Nanobody substitutions against a bacterial carrier domain-containing protein

Target sequence: MDKGEIAAVVRRELQRIAPEADIEALDPDGDVREELDIDSMDLLRFVTALDAELGVSVPESDYRRIATVRGCTDYLAEKLAQRAAQRAAQGRR

Starting nanobody (VHH) sequence: DVQLVESGGGLVQPGGSLRLSCAASGFTDSLIAMGWFRQAPGKEREFIGAILVNNGDTYYAVSEKGRFTISRDNSKNTLYLQMNSLRPEDTAVYYCAADTRVADTIADPSDYNYWGQGTLVTVSS

Computed backbone of the complex, before any changes:
């Protein structure tokens, strides 16, 4: 998956929790909670859907990193790449 | 499109050090990972290590013994390979590579969709 495909997943799952919103018009740097007026339960449903689809568990301590479409896309790409790297090579931090 | 330009190769004596650079340009916000590979004459392209662009985490080949260090300057979109304690068997063409897709591994050359033209490192007396 490239970042465009990951962003498409993010936007699709946002559309499911905000069915009346125009997600395609959403600023990728805009705060999704503010722009979509979503609450904590909506965010939990969104995070749960990402885990179901991509296998990435987003802990509450990382919620600030997924506040925008761009941030969420970068976060998911990072976590998927970490998983691939851990399979392929021994790494150091 | 992403373009990669390596520099810093050359002739160095055994035991010496060399720092390679790779300047990335173009649509660099699409980058997920960058890596270093090398190819000695008559051998397959060998994975050295990689860095994840978003967080700076580095990963090295299992065979790497700590003589090489990968780093990145985010402000310049430049990837570095610091090579220390160089040996004649380190003689190779060194390649910078970039990946805009999440793949199953980070060590396979087929997972990288952009490549530099390479820079030659010769370790000899």
């Amino acid at each position: 998956m490239d970042k465009g495909e990951i962003a498409a997943v993010v936007r699709r799952e946002l559309q499911r929790i905000a069915p009346e919103a125009d997600i395609e018009a959403l600023d990728p740097d805009g705060d999704v909670r503010e722009e979509l007026d979503i609450d904590s339960m909506d965010l939990l449903r969104f995070v749960t859907a990402l885990d179901a689809e991509l296998g990435v568990s987003v802990p509450e301590s990382d919620y600030r990193r997924i506040a925008t479409v761009r941030g969420c896309t970068d976060y998911l790409a990072e976590k998927l790449a970490q998983r691939a790297a851990q399979r392929a090579a021994q790494g150091r931090r | 499109d992403v373009q990669l330009v390596e520099s810093g190769g050359g002739l160095v004596q055994p035991g010496g050090s060399l720092r390679l650079s790779c300047a990335a340009s173009g649509f660099t916000d699409s980058l997920i990972a960058m890596g270093w590979f090398r190819q000695a004459p008559g051998k397959e392209r060998e994975f050295i290590g990689a860095i994840l662009v978003n967080n700076g985490d580095t990963y090295y080949a299992v065979s790497e013994k700590g003589r090489f260090t990968i780093s990145r300057d985010n402000s310049k979109n430049t990837l570095y390979l610091q090579m220390n304690s160089l040996r004649p068997e380190d003689t190779a063409v060194y390649y910078c590579a970039a990946d805009t897709r999440v793949a199953d591994t980070i060590a396979d050359p087929s997972d990288y969709n952009y490549w530099g033209q390479g820079t030659l490192v010769t370790v000899s007396s």

The site spans the target's N-terminal M1, D2, K3 and E5 and a helical surface from R70 to A88, where acidic D74 and E78 adjoin L80 and several alanines. Numbering is sequential along each chain, not by an antibody scheme. Nothing here is measured: all structures and effects on binding are computed.

1. In the binder's CDR1, D29 makes a backbone hydrogen bond to target K3. Does D29->E bind better or worse than the starting design? Far worse, by prediction. The variant has no reliable placement, and a backbone contact does not explain why one extra methylene matters.

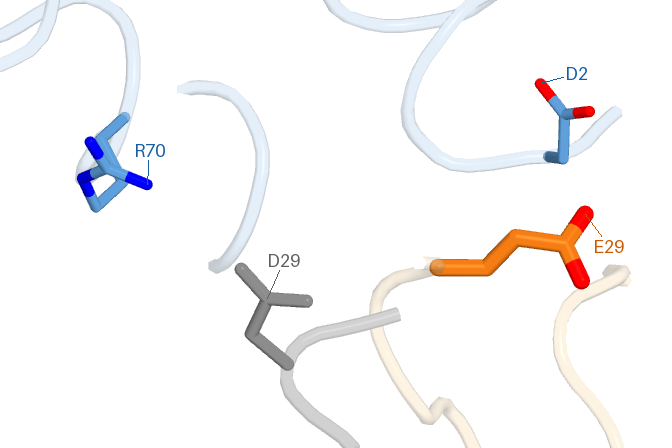
D29->E overlaid on the earlier pose, with the old side chain gray, the new one orange and target D2 and R70 blue. Dashes in these pictures mark polar contacts in a single prediction; the text counts only contacts that most of the models share.

2. Binder D29 bonds to target K3, while D57 in CDR2 hydrogen-bonds to target Q82 and pairs with R93. Is D29->N/D57->P better, worse or the same? It is predicted to be worse. Its position is uncertain; proline may distort CDR2, but either substitution could be responsible.

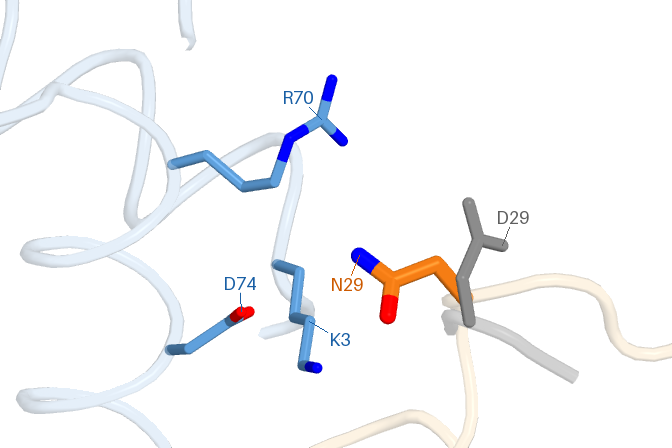
D29->N with target K3, R70 and D74.

3. In CDR3, V102 shares a backbone hydrogen bond with target M1 and rests against L80, while binder D104 grazes target A84 and R87. Is V102->D/D104->N a good or bad idea? Bad: predicted binding drops steeply. No clear pose emerges, perhaps because aspartate puts charge on a nonpolar patch, though D104->N may contribute.

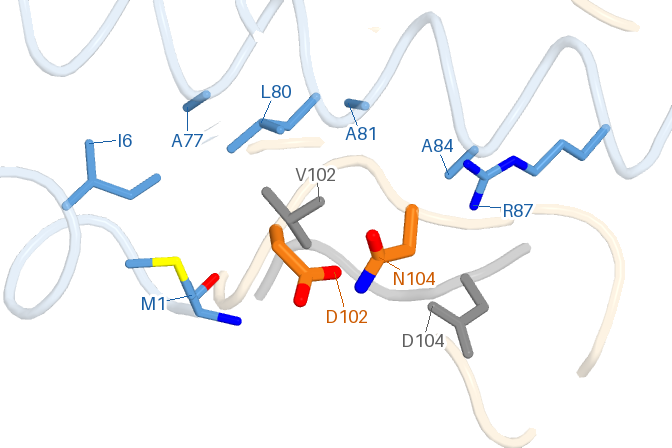
V102->D/D104->N overlaid on the earlier pose, with target M1, L80, A84 and R87.

4. L52 in CDR2 lies against target A81 and Q82. Does L52->K bind better or worse than the current lead? Modelled binding is far worse. The complex is poorly defined, plausibly because a charged lysine is costly to bury against alanine.

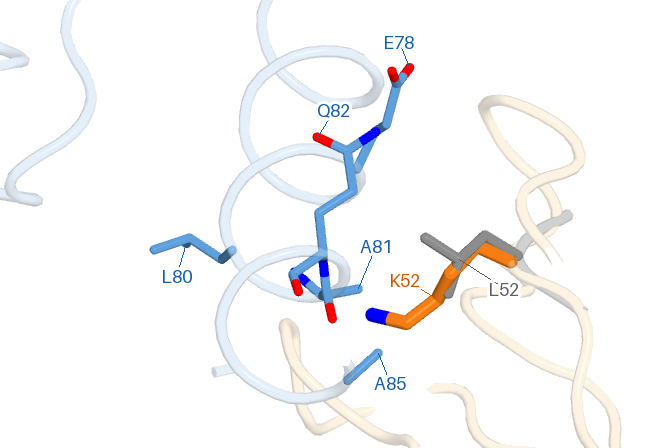
L52->K overlaid on the earlier pose, with target E78, A81 and Q82.

5. Binder V102 contacts target M1 and L80. Is V102->Q better, worse or the same? Much worse, the prediction says. No dependable arrangement appears; glutamine is probably too long or polar for this spot.

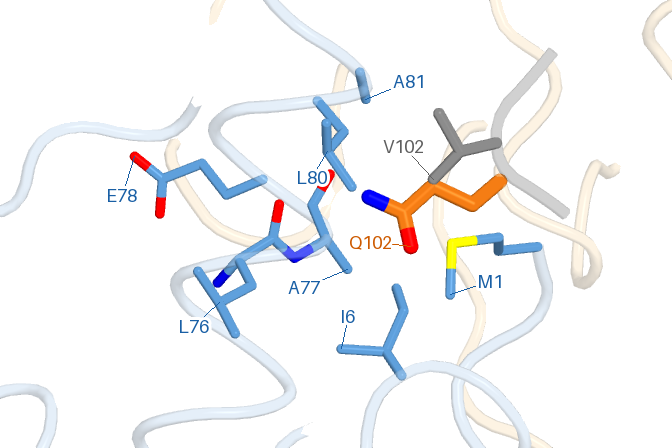
V102->Q overlaid on the earlier pose, with target M1, A77 and L80.

6. N54 and N55 in CDR2 both hydrogen-bond to target E78. Is N54->L/N55->L a good or bad idea? Neither: predicted binding holds steady, and the lead stays. Both leucines lie against E78 and make backbone hydrogen bonds to it, and L55 also reaches target K79 and Q82. The pose shifts: binder S30 gains bonds to target K3 and D74, and binder V53 to E78, while D29 and V102 lose their contacts. Gains and losses seem to cancel.

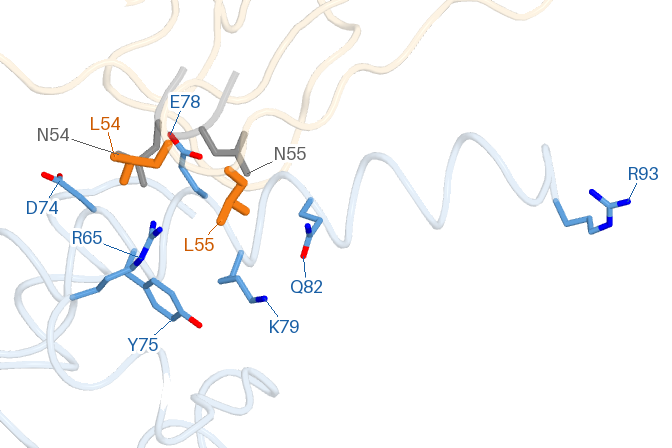
N54->L/N55->L with target D74, E78, K79 and Q82.

7. L31 in CDR1 makes a backbone hydrogen bond to target K3, and binder V102 meets target M1 and L80. Does L31->D/V102->W bind better or worse? Expected binding falls sharply. The binder cannot be placed with confidence. Tryptophan may be too bulky, but its effect is not separated from the aspartate's.

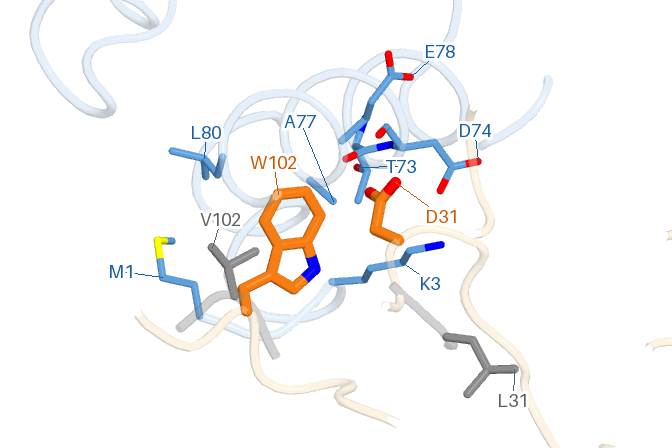
L31->D/V102->W overlaid on the earlier pose, with target M1, K3 and L80.

8. Y59 in CDR2 covers target A85 and G91. Is Y59->L better, worse or the same? About the same by prediction, so it is not kept. Leucine contacts target A85 and A89, and binder D104 gains a salt bridge to target R87. An aromatic ring appears dispensable here.

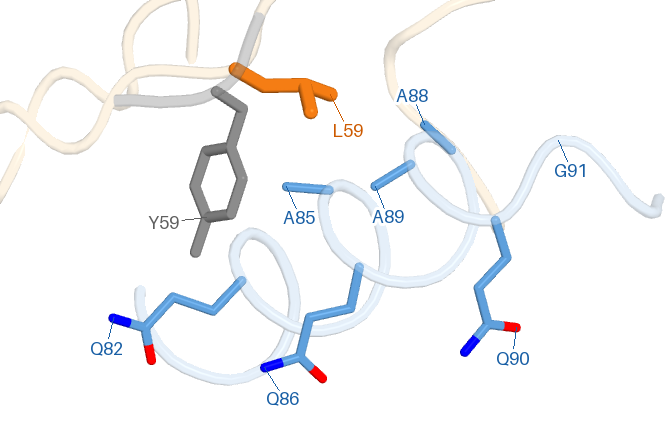
Y59->L with target A85, A89 and G91.

9. Binder V102 bonds to the backbone of target M1 and leans on L80. Is V102->A a good or bad idea? Bad, with a large predicted loss. The pose is unreliable. Alanine could form the same backbone bond, so valine's nonpolar bulk probably matters.

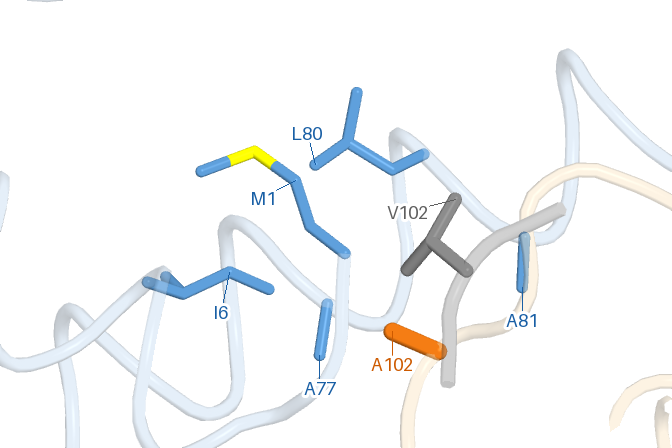
V102->A with target M1, I6, A77 and L80.

10. D99 in CDR3 has no consistent target contact. Does D99->Q bind better or worse? Better: predicted binding improves, and this becomes the current lead. Q99 also stays off the target, but binder D29 gains a salt bridge to target R70, and binder R101 settles against target M1. The benefit looks indirect, perhaps through loop shape or reduced negative charge.

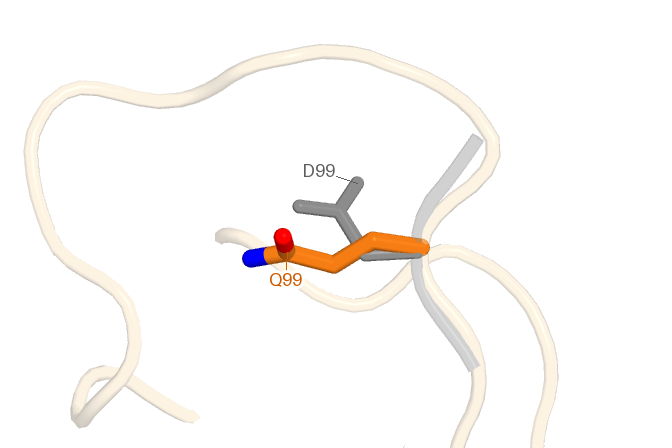
D99->Q, with no target residue close enough to draw.

11. Binder L31 now only brushes target K3, and binder N54 hydrogen-bonds to target E78. Is L31->E/N54->R better, worse or the same? Worse, as modelled. E31 stays peripheral, while R54 lies along target D74 and E78, forming a salt bridge with D74. Binder D29 loses its bridge to target R70, so the new pairing may not repay what the two substitutions disturb.

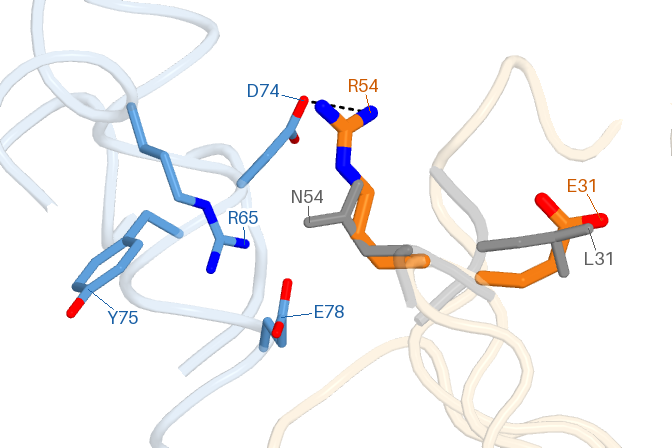
L31->E/N54->R with target R65, D74, Y75 and E78.

12. Binder N55 bonds to and rests on target E78, while T100 in CDR3 skims target D2 and K3. Is N55->G/T100->V a good or bad idea? Good: predicted affinity rises, and both substitutions join the current lead. Neither new residue makes much contact, but binder N54 switches its hydrogen bond from target E78 to K3, and binder L31 regains its backbone bond to K3. The loops may seat better, though neither substitution can be credited alone.

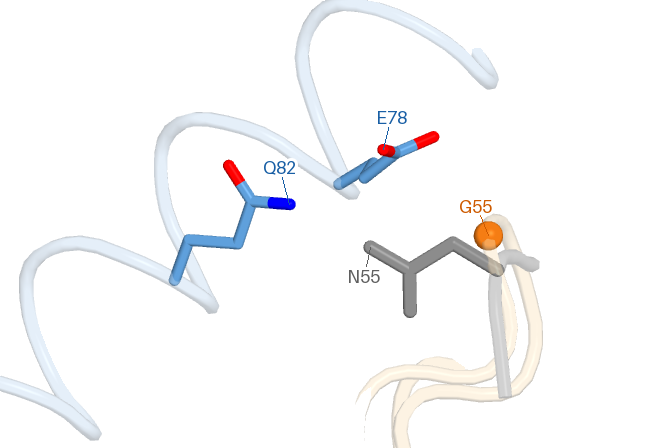
N55->G with target E78 and Q82.

13. Binder Y59 covers target A85, and T105 in CDR3 lightly meets target A84 and A88. Does Y59->N/T105->D bind better or worse? Worse: computed binding drops. D105 contacts target A88 and pairs with R92, and binder D57 presses against target Q82, but N59 nearly loses A85. That lost nonpolar cover may outweigh the gains, or D105 may itself be unfavorable.

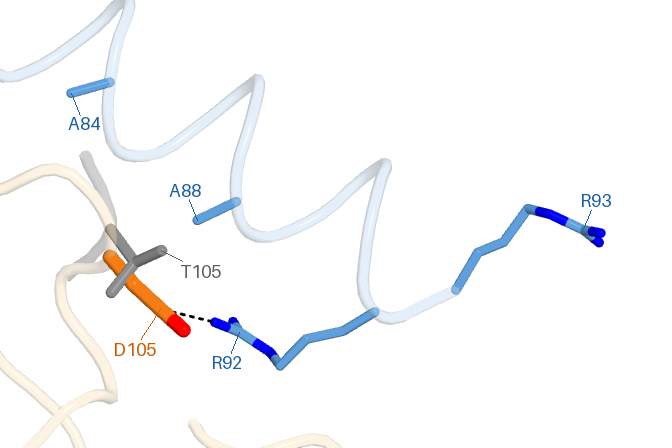
T105->D with target A84, A88 and R92.

14. Binder S30 just reaches target K3, as binder T105 does target A84 and A88. Is S30->G/T105->V better, worse or the same? The prediction is for worse binding. G30 remains marginal and V105 sits closer against A88, so the contacts do not explain the loss.

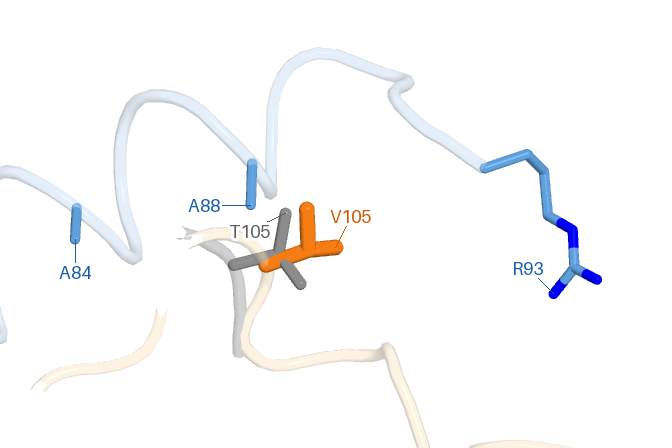
T105->V with target A84, A88 and R93.

15. R101 in CDR3 lies against target M1 and D2 and forms salt bridges with D2 and E5. Is R101->G a good or bad idea? Bad: expected affinity falls a long way. Glycine scarcely reaches M1 and D2, and losing both charge pairing and side-chain packing is the likely cause.

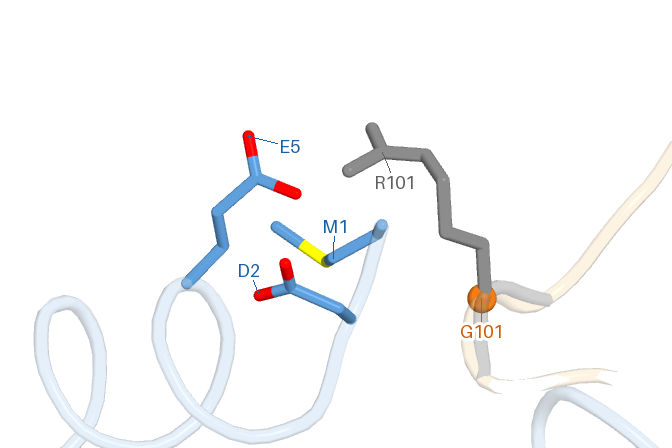
R101->G with target M1, D2 and E5.

16. Binder Y59 rests on target A85, and binder T105 grazes target A84 and A88. Does Y59->F/T105->W bind better or worse? Predicted binding is worse. F59 keeps the A85 contact, and W105 lies against target A88 and R92. Since leucine is tolerated at 59 in the starting design, tryptophan is the likelier cause, though the contacts give no reason.

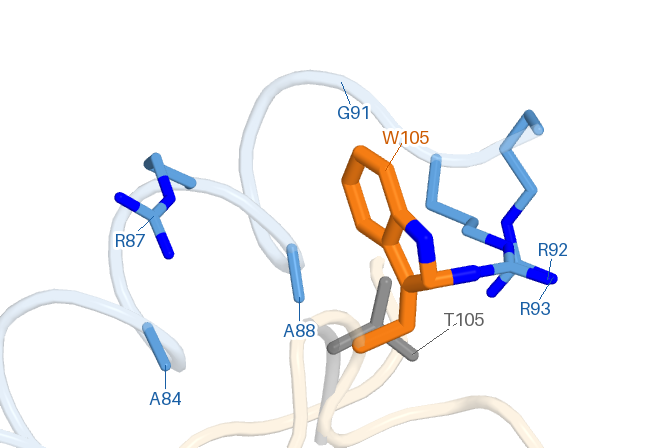
T105->W with target A84, A88 and R92.

The best design overall carries N55->G/D99->Q/T100->V and is predicted to bind far better than the start, with a confidently modelled interface.

Final sequence: DVQLVESGGGLVQPGGSLRLSCAASGFTDSLIAMGWFRQAPGKEREFIGAILVNGGDTYYAVSEKGRFTISRDNSKNTLYLQMNSLRPEDTAVYYCAAQVRVADTIADPSDYNYWGQGTLVTVSS

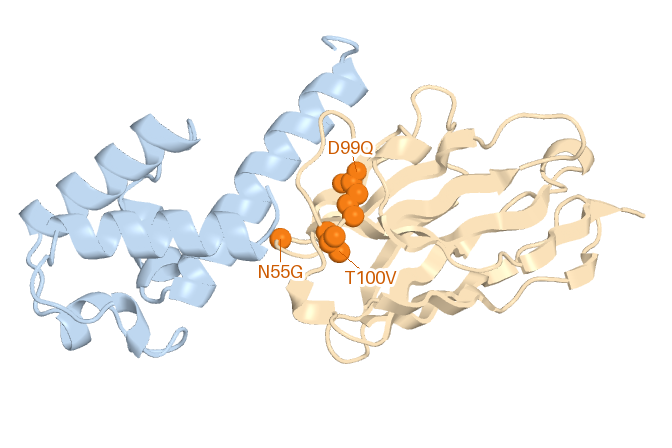
The final complex, with the target pale blue, the binder pale orange and side chains that differ from the start as orange spheres.

The predictions favor a binder that holds the target's N-terminus with CDR3: positive R101 for target D2 and E5, and compact, nonpolar V102 for target M1 and L80. Binder D29, L31, I32 and N54 gather around target K3. Along the helix, hydrophobic L52 covers target A81, binder D57 hydrogen-bonds to target Q82, and binder Y59 and I106 cover target A85, with leucine an apparent alternative at 59. Glutamine at 99 and the G55/V100 pair are favored despite little direct contact.

The predictions disfavor removing the R101 side chain, shrinking V102 or making it polar, placing lysine at 52 and lengthening D29. Every variant replacing T105 also fares worse, though always alongside another substitution, and an added salt bridge or contact does not by itself signal better predicted binding.